User: How does this starting minibinder sit on its target, a transcriptional regulator from Alphaproteobacteria?
Target, possibly one domain: MKIQIERMQDAADRACELLKAMANRHRLLILCQLVQGERSVGELAEFLGIRDSAVSQHLTLLRKDGLVSARRDGQTIWYSIASAEARALLSTLYDVFCEPAPRRGAAPKGKITPRSRRRLERDR
Starting binder: GKEEKKIAKRILADHFMIILRYAERREDLDIEELEEILEALKYYRRKYKDKDEEIGDMASLLIAIAEKLLEKIKSQ

The predicted pose of the binder on its target:
């Protein structure tokens, strides 16, 4: 059996929507913050160094795509990741994209000798 | 055309799913496959950069992720 990439159409459709939402630097950074917890527009604007209105426009797009949701608490609107599926995907990308300061001195799993497993089985 | 662009977006989404599995370590790393994916992504960026901004942006994001993964692997 396989993972037939061309047959995982529902997952691919969700991946496409997430990818489109992430294909903007500010929206990606907003999502990275929201994976860590709820944030207000003002907190996101301060973090990004842009106007509150620009953050609100990005959040409107993310909400329309179903990636974030809002709740009111008094005078403040708090935003968060809308679903467990979105959170899982975004958390997967956190170490690769959201946290560019690599303080991990961990040796990678060894420099895979290029093709050590495939080359041998390939046709010679 | 329009159908061609939908197919391209689907292919980009499929490559994204593979990249996510590598980033999460759900799959053994296959450097050759990741490099082949990177070459395909660069082809899509080049082909659509001036023709469809959304496809170009999607490809550019995936390239950045794939290059970061390769960098992590090779920098050891």
């Amino acid at each position: 059996m396989k993972i037939q990439i061309e047959r995982m159409q529902d997952a691919a459709d969700r991946a496409c929507e997430l990818l489109k939402a992430m294909a903007n630097r500010h929206r990606l950074l907003i999502l990275c913050q929201l994976v860590q917890g709820e944030r207000s527009v003002g907190e996101l604007a301060e973090f990004l160094g842009i106007r509150d209105s620009a953050v609100s426009q990005h959040l409107t797009l993310l909400r329309k795509d179903g990636l974030v949701s809002a709740r009111r608490d008094g005078q403040t609107i708090w935003y968060s990741i809308a679903s467990a599926e979105a959170r899982a995907l975004l958390s997967t990308l956190y170490d690769v994209f959201c946290e560019p300061a690599p303080r991990r001195g961990a040796a990678p799993k060894g420099k895979i000798t290029p093709r050590s497993r495939r080359r041998l089985e390939r046709d010679r | 055309g329009k159908e061609e662009k939908k197919i391209a977006k689907r292919i980009l989404a499929d490559h994204f799913m593979i990249i996510l599995r590598y980033a999460e370590r759900r799959e053994d790393l296959d450097i050759e496959e990741l490099e082949e994916i990177l070459e395909a992504l660069k082809y899509y960026r080049r082909k659509y950069k001036d023709k469809d901004e959304e496809i170009g942006d999607m490809a550019s994001l995936l390239i950045a992720i794939a290059e970061k993964l390769l960098e992590k692997i090779k920098s050891q």

Expert: Structures and binding effects here are model predictions, and experiments might show otherwise. The binder's first helix lays Ala13, Phe16, Met17 and Leu20 against a patch including target Ala15, Leu18, Leu19 and Leu89. Its third helix brings Met58, Leu61 and Leu62 to target Leu19, Ile65 to Leu93 and Phe97, and Lys68 to Val96. Binder Glu54 forms a salt bridge with target Lys20. Each variant is compared with the reference, the best design so far.

User: What does F16L do?

Expert: It is predicted to weaken binding. The binder's ring covers target Ala15, Leu18, Leu19 and Met22, an area leucine may be too small to fill. The variant's pose is uncertain.

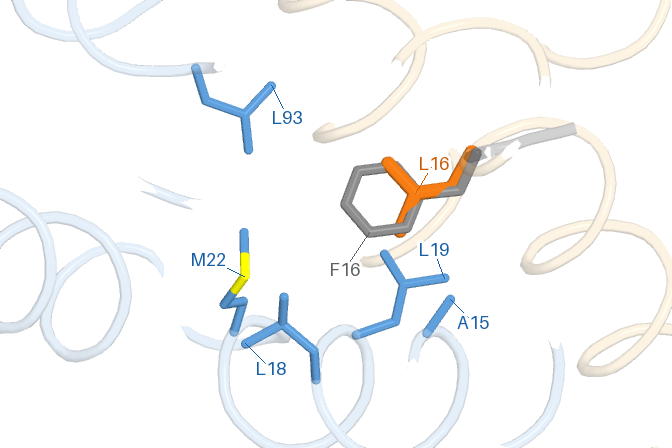
F16L near target Leu18, Leu19 and Met22, with the old side chain gray, the new one orange and target residues blue. Here and below, any dashes link polar atoms that lie close in one sampled model; the text counts only contacts that most of the models share.

User: And M58K?

Expert: The modelled interaction gets weaker, and no reliable pose emerges. Binder Met58 rests on target Leu19, where lysine would bring a charge to a greasy surface beside target Lys20.

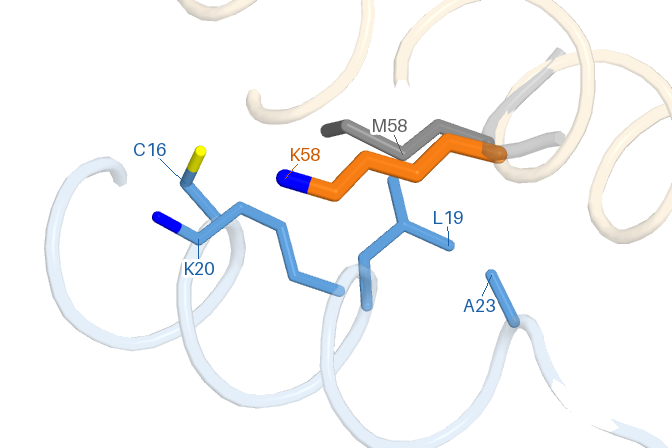
M58K overlaid on the earlier pose, near target Leu19 and Lys20.

User: What about D14Y, F16L, R21H and L29K together?

Expert: The score is about level, so the reference stays. Binder Asp14 and Arg21 only graze the target, and Leu29 has no lasting contact. The others may offset F16L, but without a dependable pose the contacts cannot say how.

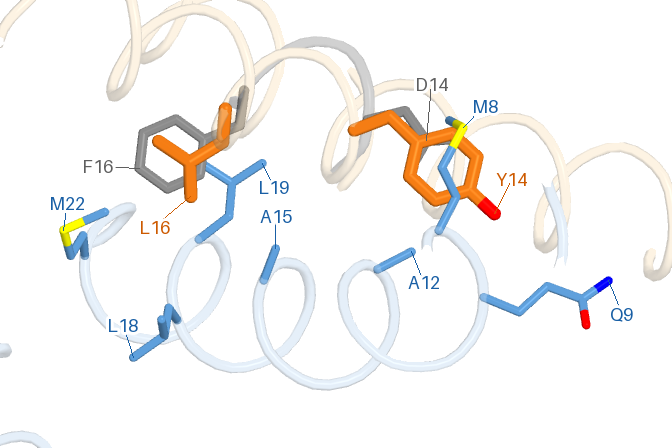
F16L and D14Y near target Ala12, Leu18 and Leu19.

User: How do A23M, I31S, M58Y and Q76T fare?

Expert: This variant is predicted to bind worse, and its placement is unclear. Of the replaced binder residues, only Met58 has a firm contact, with target Leu19, making M58Y a suspect, though it is not isolated.

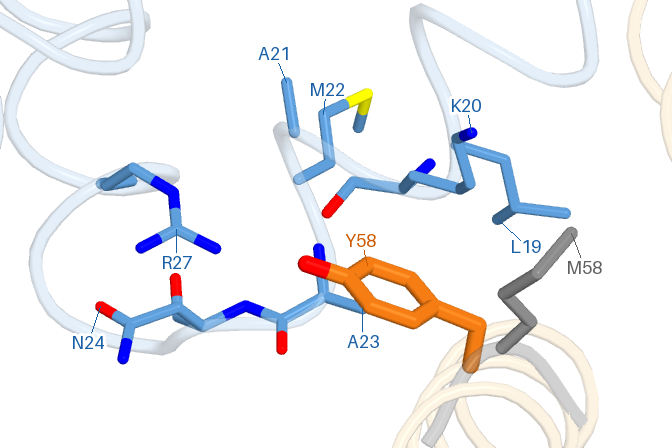
M58Y overlaid on the earlier pose, near target Leu19 and Lys20.

User: What happens with L61F?

Expert: It is predicted to strengthen binding greatly and becomes the reference. Phenylalanine keeps leucine's contacts with target Leu19, Met22 and Phe97 and adds Ala23 and Leu28. The larger ring probably fills hydrophobic space that leucine leaves open.

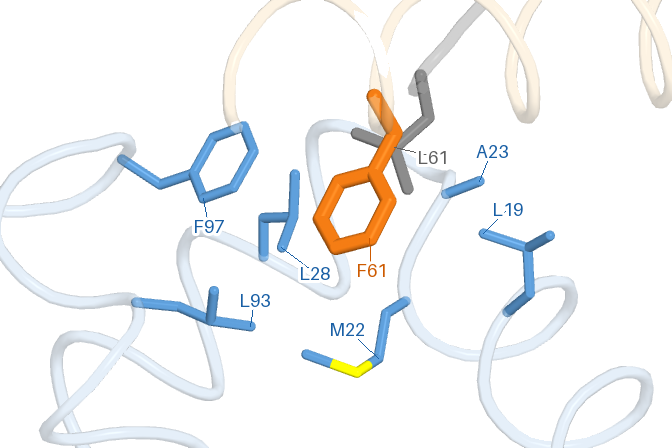
L61F among target Leu19, Met22, Ala23, Leu28 and Phe97.

User: And F16Y?

Expert: It is far inferior by the score, with no trustworthy pose. Binder Phe16 lies against target Ala15, Leu18 and Leu19, where an added hydroxyl may lack both room and a hydrogen-bond partner.

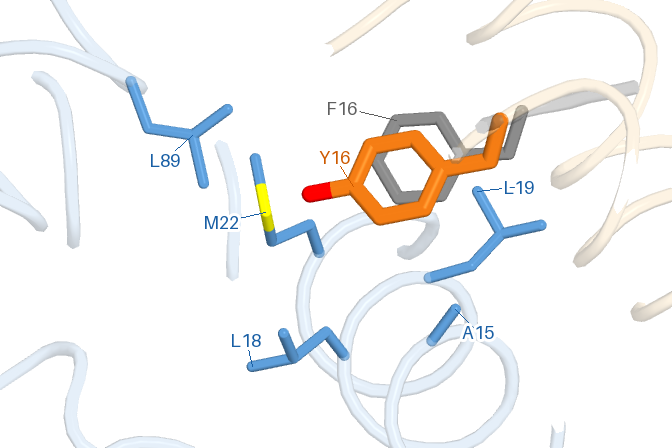
F16Y near target Ala15, Leu18 and Leu19.

User: What does K68E do?

Expert: Predicted binding is essentially unchanged, and lysine stays. Both side chains touch target Val96, suggesting that their carbon stems matter more here than their charge.

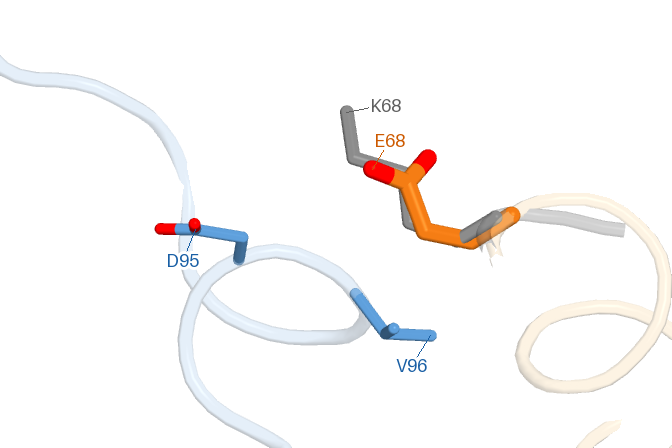
K68E beside target Asp95 and Val96.

User: What about M58Y with K68Y?

Expert: The pair is computed to be strongly unfavorable and cannot be placed reliably. Binder Met58 fits against target Leu19 and Lys20, and Lys68 against Val96. Rigid rings may suit these spots less than flexible chains, though either edit could be responsible.

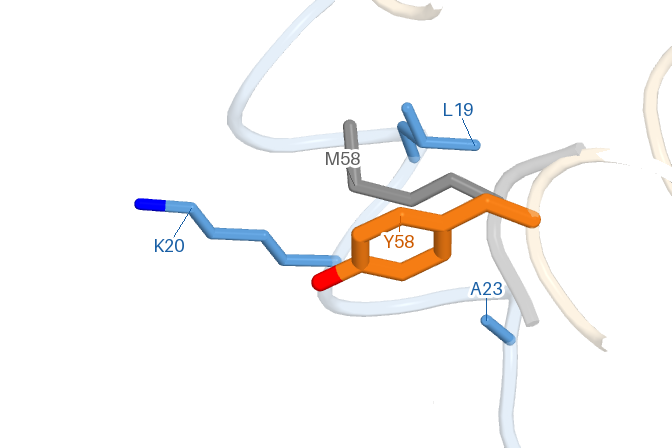
M58Y near target Leu19 and Lys20.

User: And A13G?

Expert: The modelled interaction weakens. Alanine's methyl nestles against target Ala15 and Cys16, whereas glycine only brushes them and Leu19. Glycine may also loosen the binder's helix.

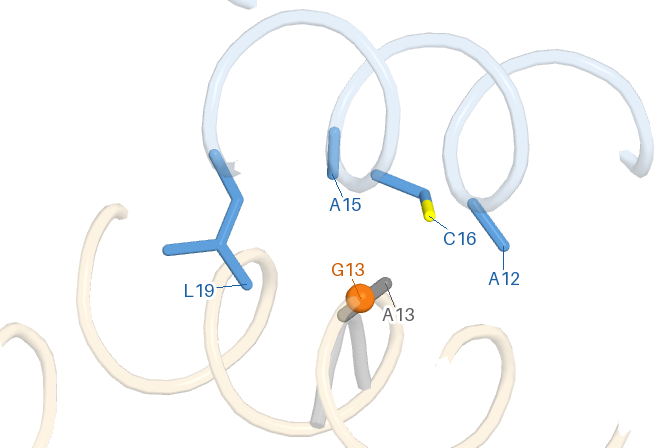
A13G facing target Ala15, Cys16 and Leu19.

User: How do M58F and L62I fare?

Expert: They are predicted to weaken binding sharply, leaving the pose unresolved. Both original binder residues press on target Leu19. The replacements are still hydrophobic, so shape is the likelier problem, whether from the ring or isoleucine's branch near the backbone.

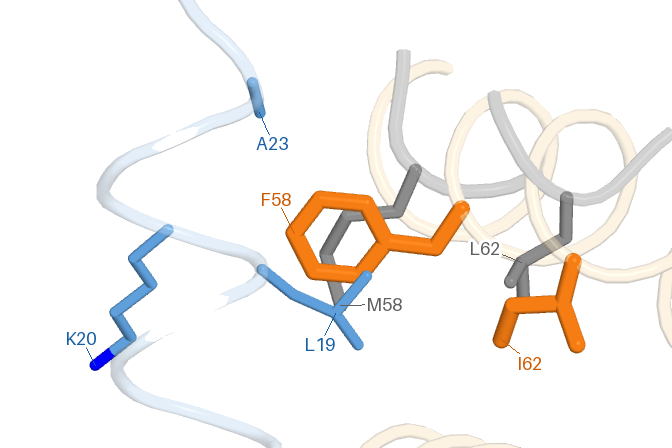
M58F and L62I near target Leu19 and Lys20.

User: What about R10G, A13I, F16V and F61L?

Expert: The variant is much inferior by the score and has no settled pose. It removes both binder rings around target Leu19, enlarges the small residue facing Ala15 and Cys16, and puts glycine in a helix. Any of these could contribute.

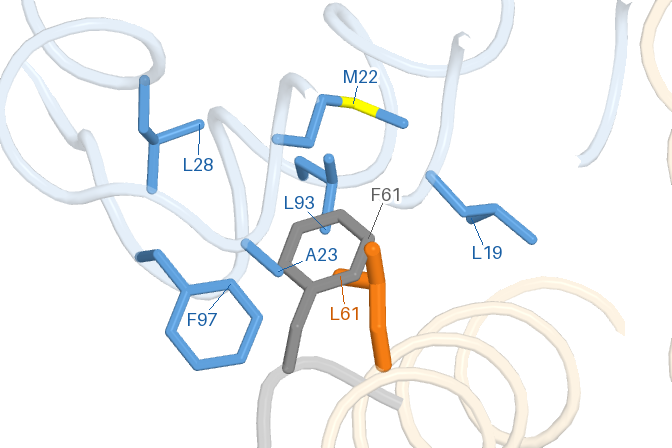
F61L near target Leu19, Met22, Leu28 and Phe97.

User: And K9E, L20M, E35R and A64P?

Expert: This set is predicted to bind better and becomes the reference. Binder Glu9 replaces a like-charge encounter with target Lys20 by a salt bridge. Binder Met20 extends from target Leu89 to Thr92 and Leu93. Arg35 stays off the interface, and Pro64 only skims target Phe97.

Elsewhere, binder Lys68 gains target Phe97, Leu69 reaches Val96, and Lys72 hydrogen-bonds to the Asp95 backbone, while binder Met17 loses Ala11 and Phe61 loses Phe97. The charge pairing and wider packing plausibly help, but no edit can be credited alone.

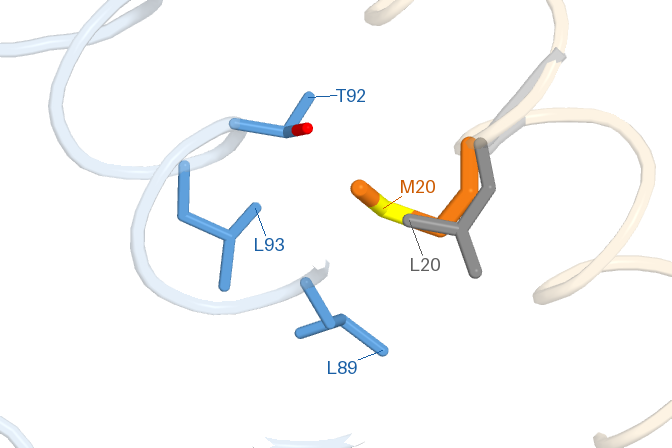
L20M near target Leu89, Thr92 and Leu93, with the old binder overlaid on the new pose.

User: What do R10L, M58Y, L62M and K68R do?

Expert: The modelled interaction gets much weaker, and the pose is in doubt. All four replace binder residues in contact with the target: Arg10 with Ala12, Met58 and Leu62 with Leu19, and Lys68 with Val96 and Phe97. A ring at 58 again accompanies a loss, though in company.

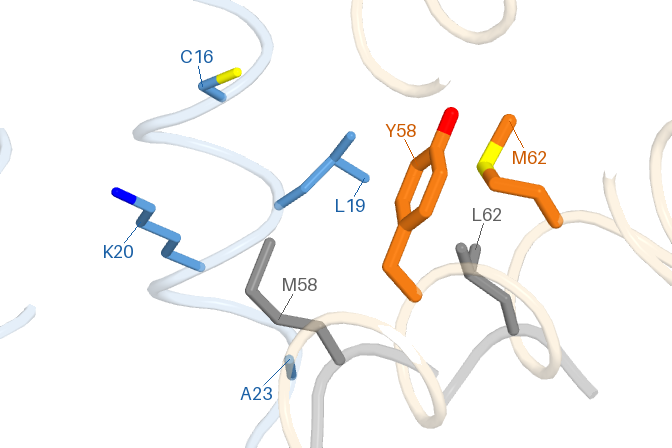
M58Y and L62M near target Leu19 and Lys20.

User: How about A23D, E24R, D57S and I65L?

Expert: Together they are computed to be unfavorable. Binder Asp23 gains a hydrogen bond to target Thr92, but Arg24 loses its contact there. Binder Leu65 adds target Val96, and Ser57 remains marginal. Binder Phe16, Met17 and Phe61 gain contacts, while Lys68, Leu69 and Lys72 lose their recent additions around target Asp95 to Phe97. Those losses may outweigh the gains.

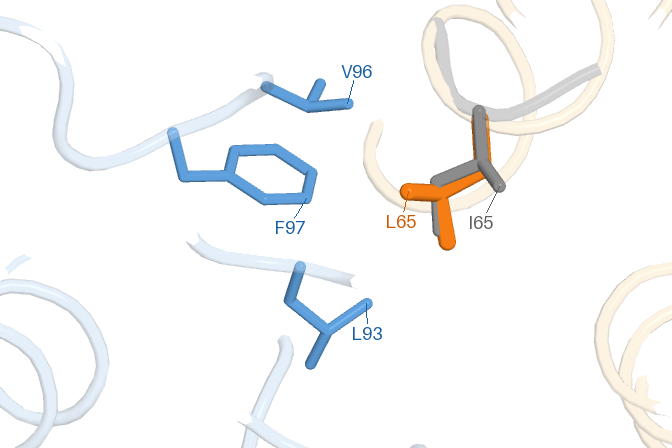
I65L near target Leu93, Val96 and Phe97, with the old binder overlaid on the new pose.

User: And E24Q with D30T?

Expert: The pair is superior by the score and is carried forward. Binder Gln24 still lies against target Thr92 and now hydrogen-bonds to it, although binder Phe16 loses target Ala15. The neutral amide, able to donate or accept a hydrogen bond, is the likelier cause, but loop residue Thr30 could help indirectly.

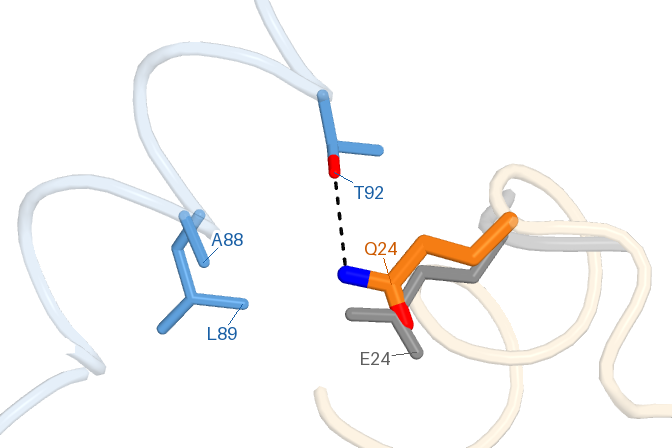
E24Q near target Ala88, Leu89 and Thr92.

User: What about F16V and K68R?

Expert: This variant is predicted to bind far worse, with no convincing pose. Valine probably cannot span target Leu18, Leu19 and Leu89 as binder Phe16 does. Arginine's effect beside target Val96 and Phe97 cannot be separated out.

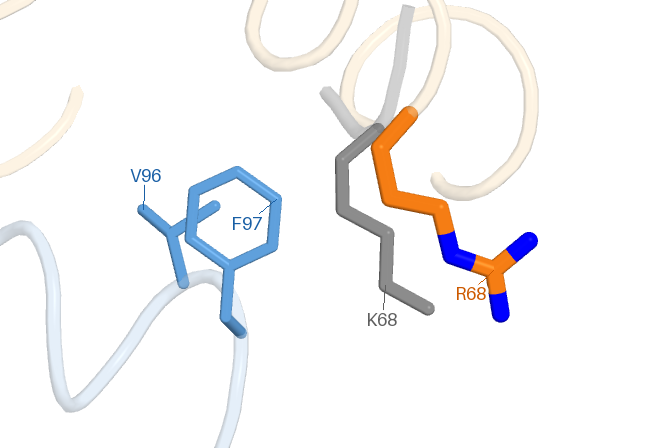
K68R overlaid on the earlier pose, near target Val96 and Phe97.

User: How do E9L and R10W fare?

Expert: They are predicted to weaken binding. Binder Leu9 touches target Cys16 but gives up the salt bridge to Lys20, which binder Glu54 takes over. Binder Trp10 keeps target Ala12 and hydrogen-bonds to Asp13. These gains apparently fall short of replacing the original charged residues.

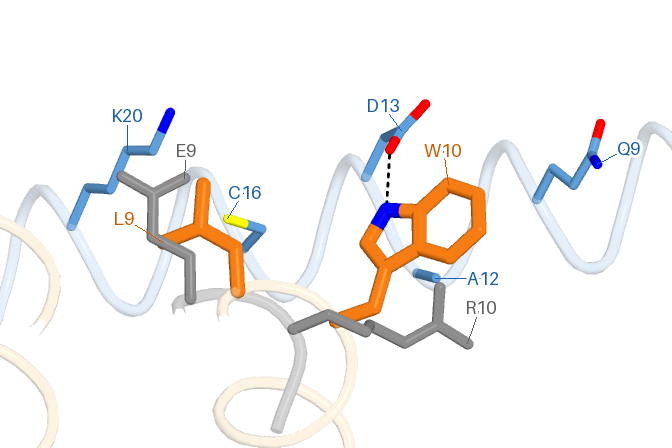
R10W and E9L near target Ala12, Asp13, Cys16 and Lys20.

User: And K68F?

Expert: It is computed to be unfavorable. The ring touches target Asp95 and Val96 but loses Phe97, which binder Phe61 regains. Binder Phe16 loses target Leu89, Leu69 loses Val96, and Gln24 loses its hydrogen bond to Thr92, suggesting that the ring shifts the wider fit.

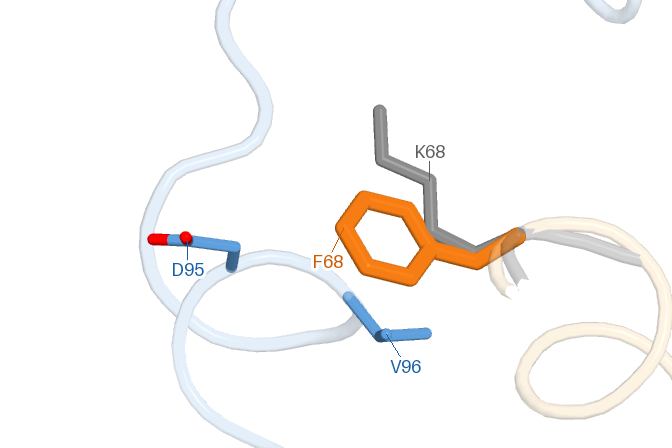
K68F near target Asp95 and Val96, with the old binder overlaid on the new pose.

User: Which design is best overall?

Expert: The one carrying K9E, L20M, E24Q, D30T, E35R, L61F and A64P. It is predicted to bind far better than the start, with a confidently modelled interface.
Final binder: GKEEKKIAERILADHFMIIMRYAQRREDLTIEELREILEALKYYRRKYKDKDEEIGDMASFLIPIAEKLLEKIKSQ

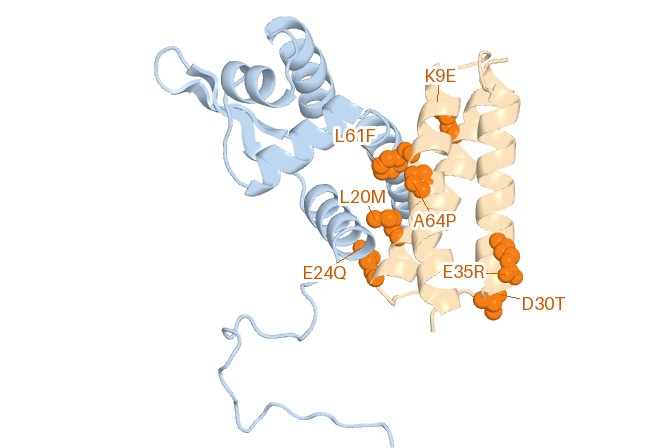
The final complex, with the target pale blue, the binder pale orange and side chains that differ from the start as orange spheres.

User: What does this target want from a binder?

Expert: The predictions favor a close hydrophobic fit around target Leu19: phenylalanine at binder positions 16 and 61, flexible methionine at 58 and leucine at 62, with alanine at 13 against target Ala15 and Cys16. Binder Met20 and Ile65 extend the packing across target Leu89, Leu93 and Phe97.

At the edges, they favor glutamate at binder position 9 facing target Lys20 and glutamine at 24 facing Thr92, though these, like Met20, arrive alongside other edits. Position 68 seems to suit a flexible chain against target Val96, with either charge tolerated where they are compared.

They argue against smaller side chains or tyrosine at binder position 16, glycine at 13, lysine at 58 and phenylalanine at 68. Rings at 58 also look risky, though they appear only in combinations.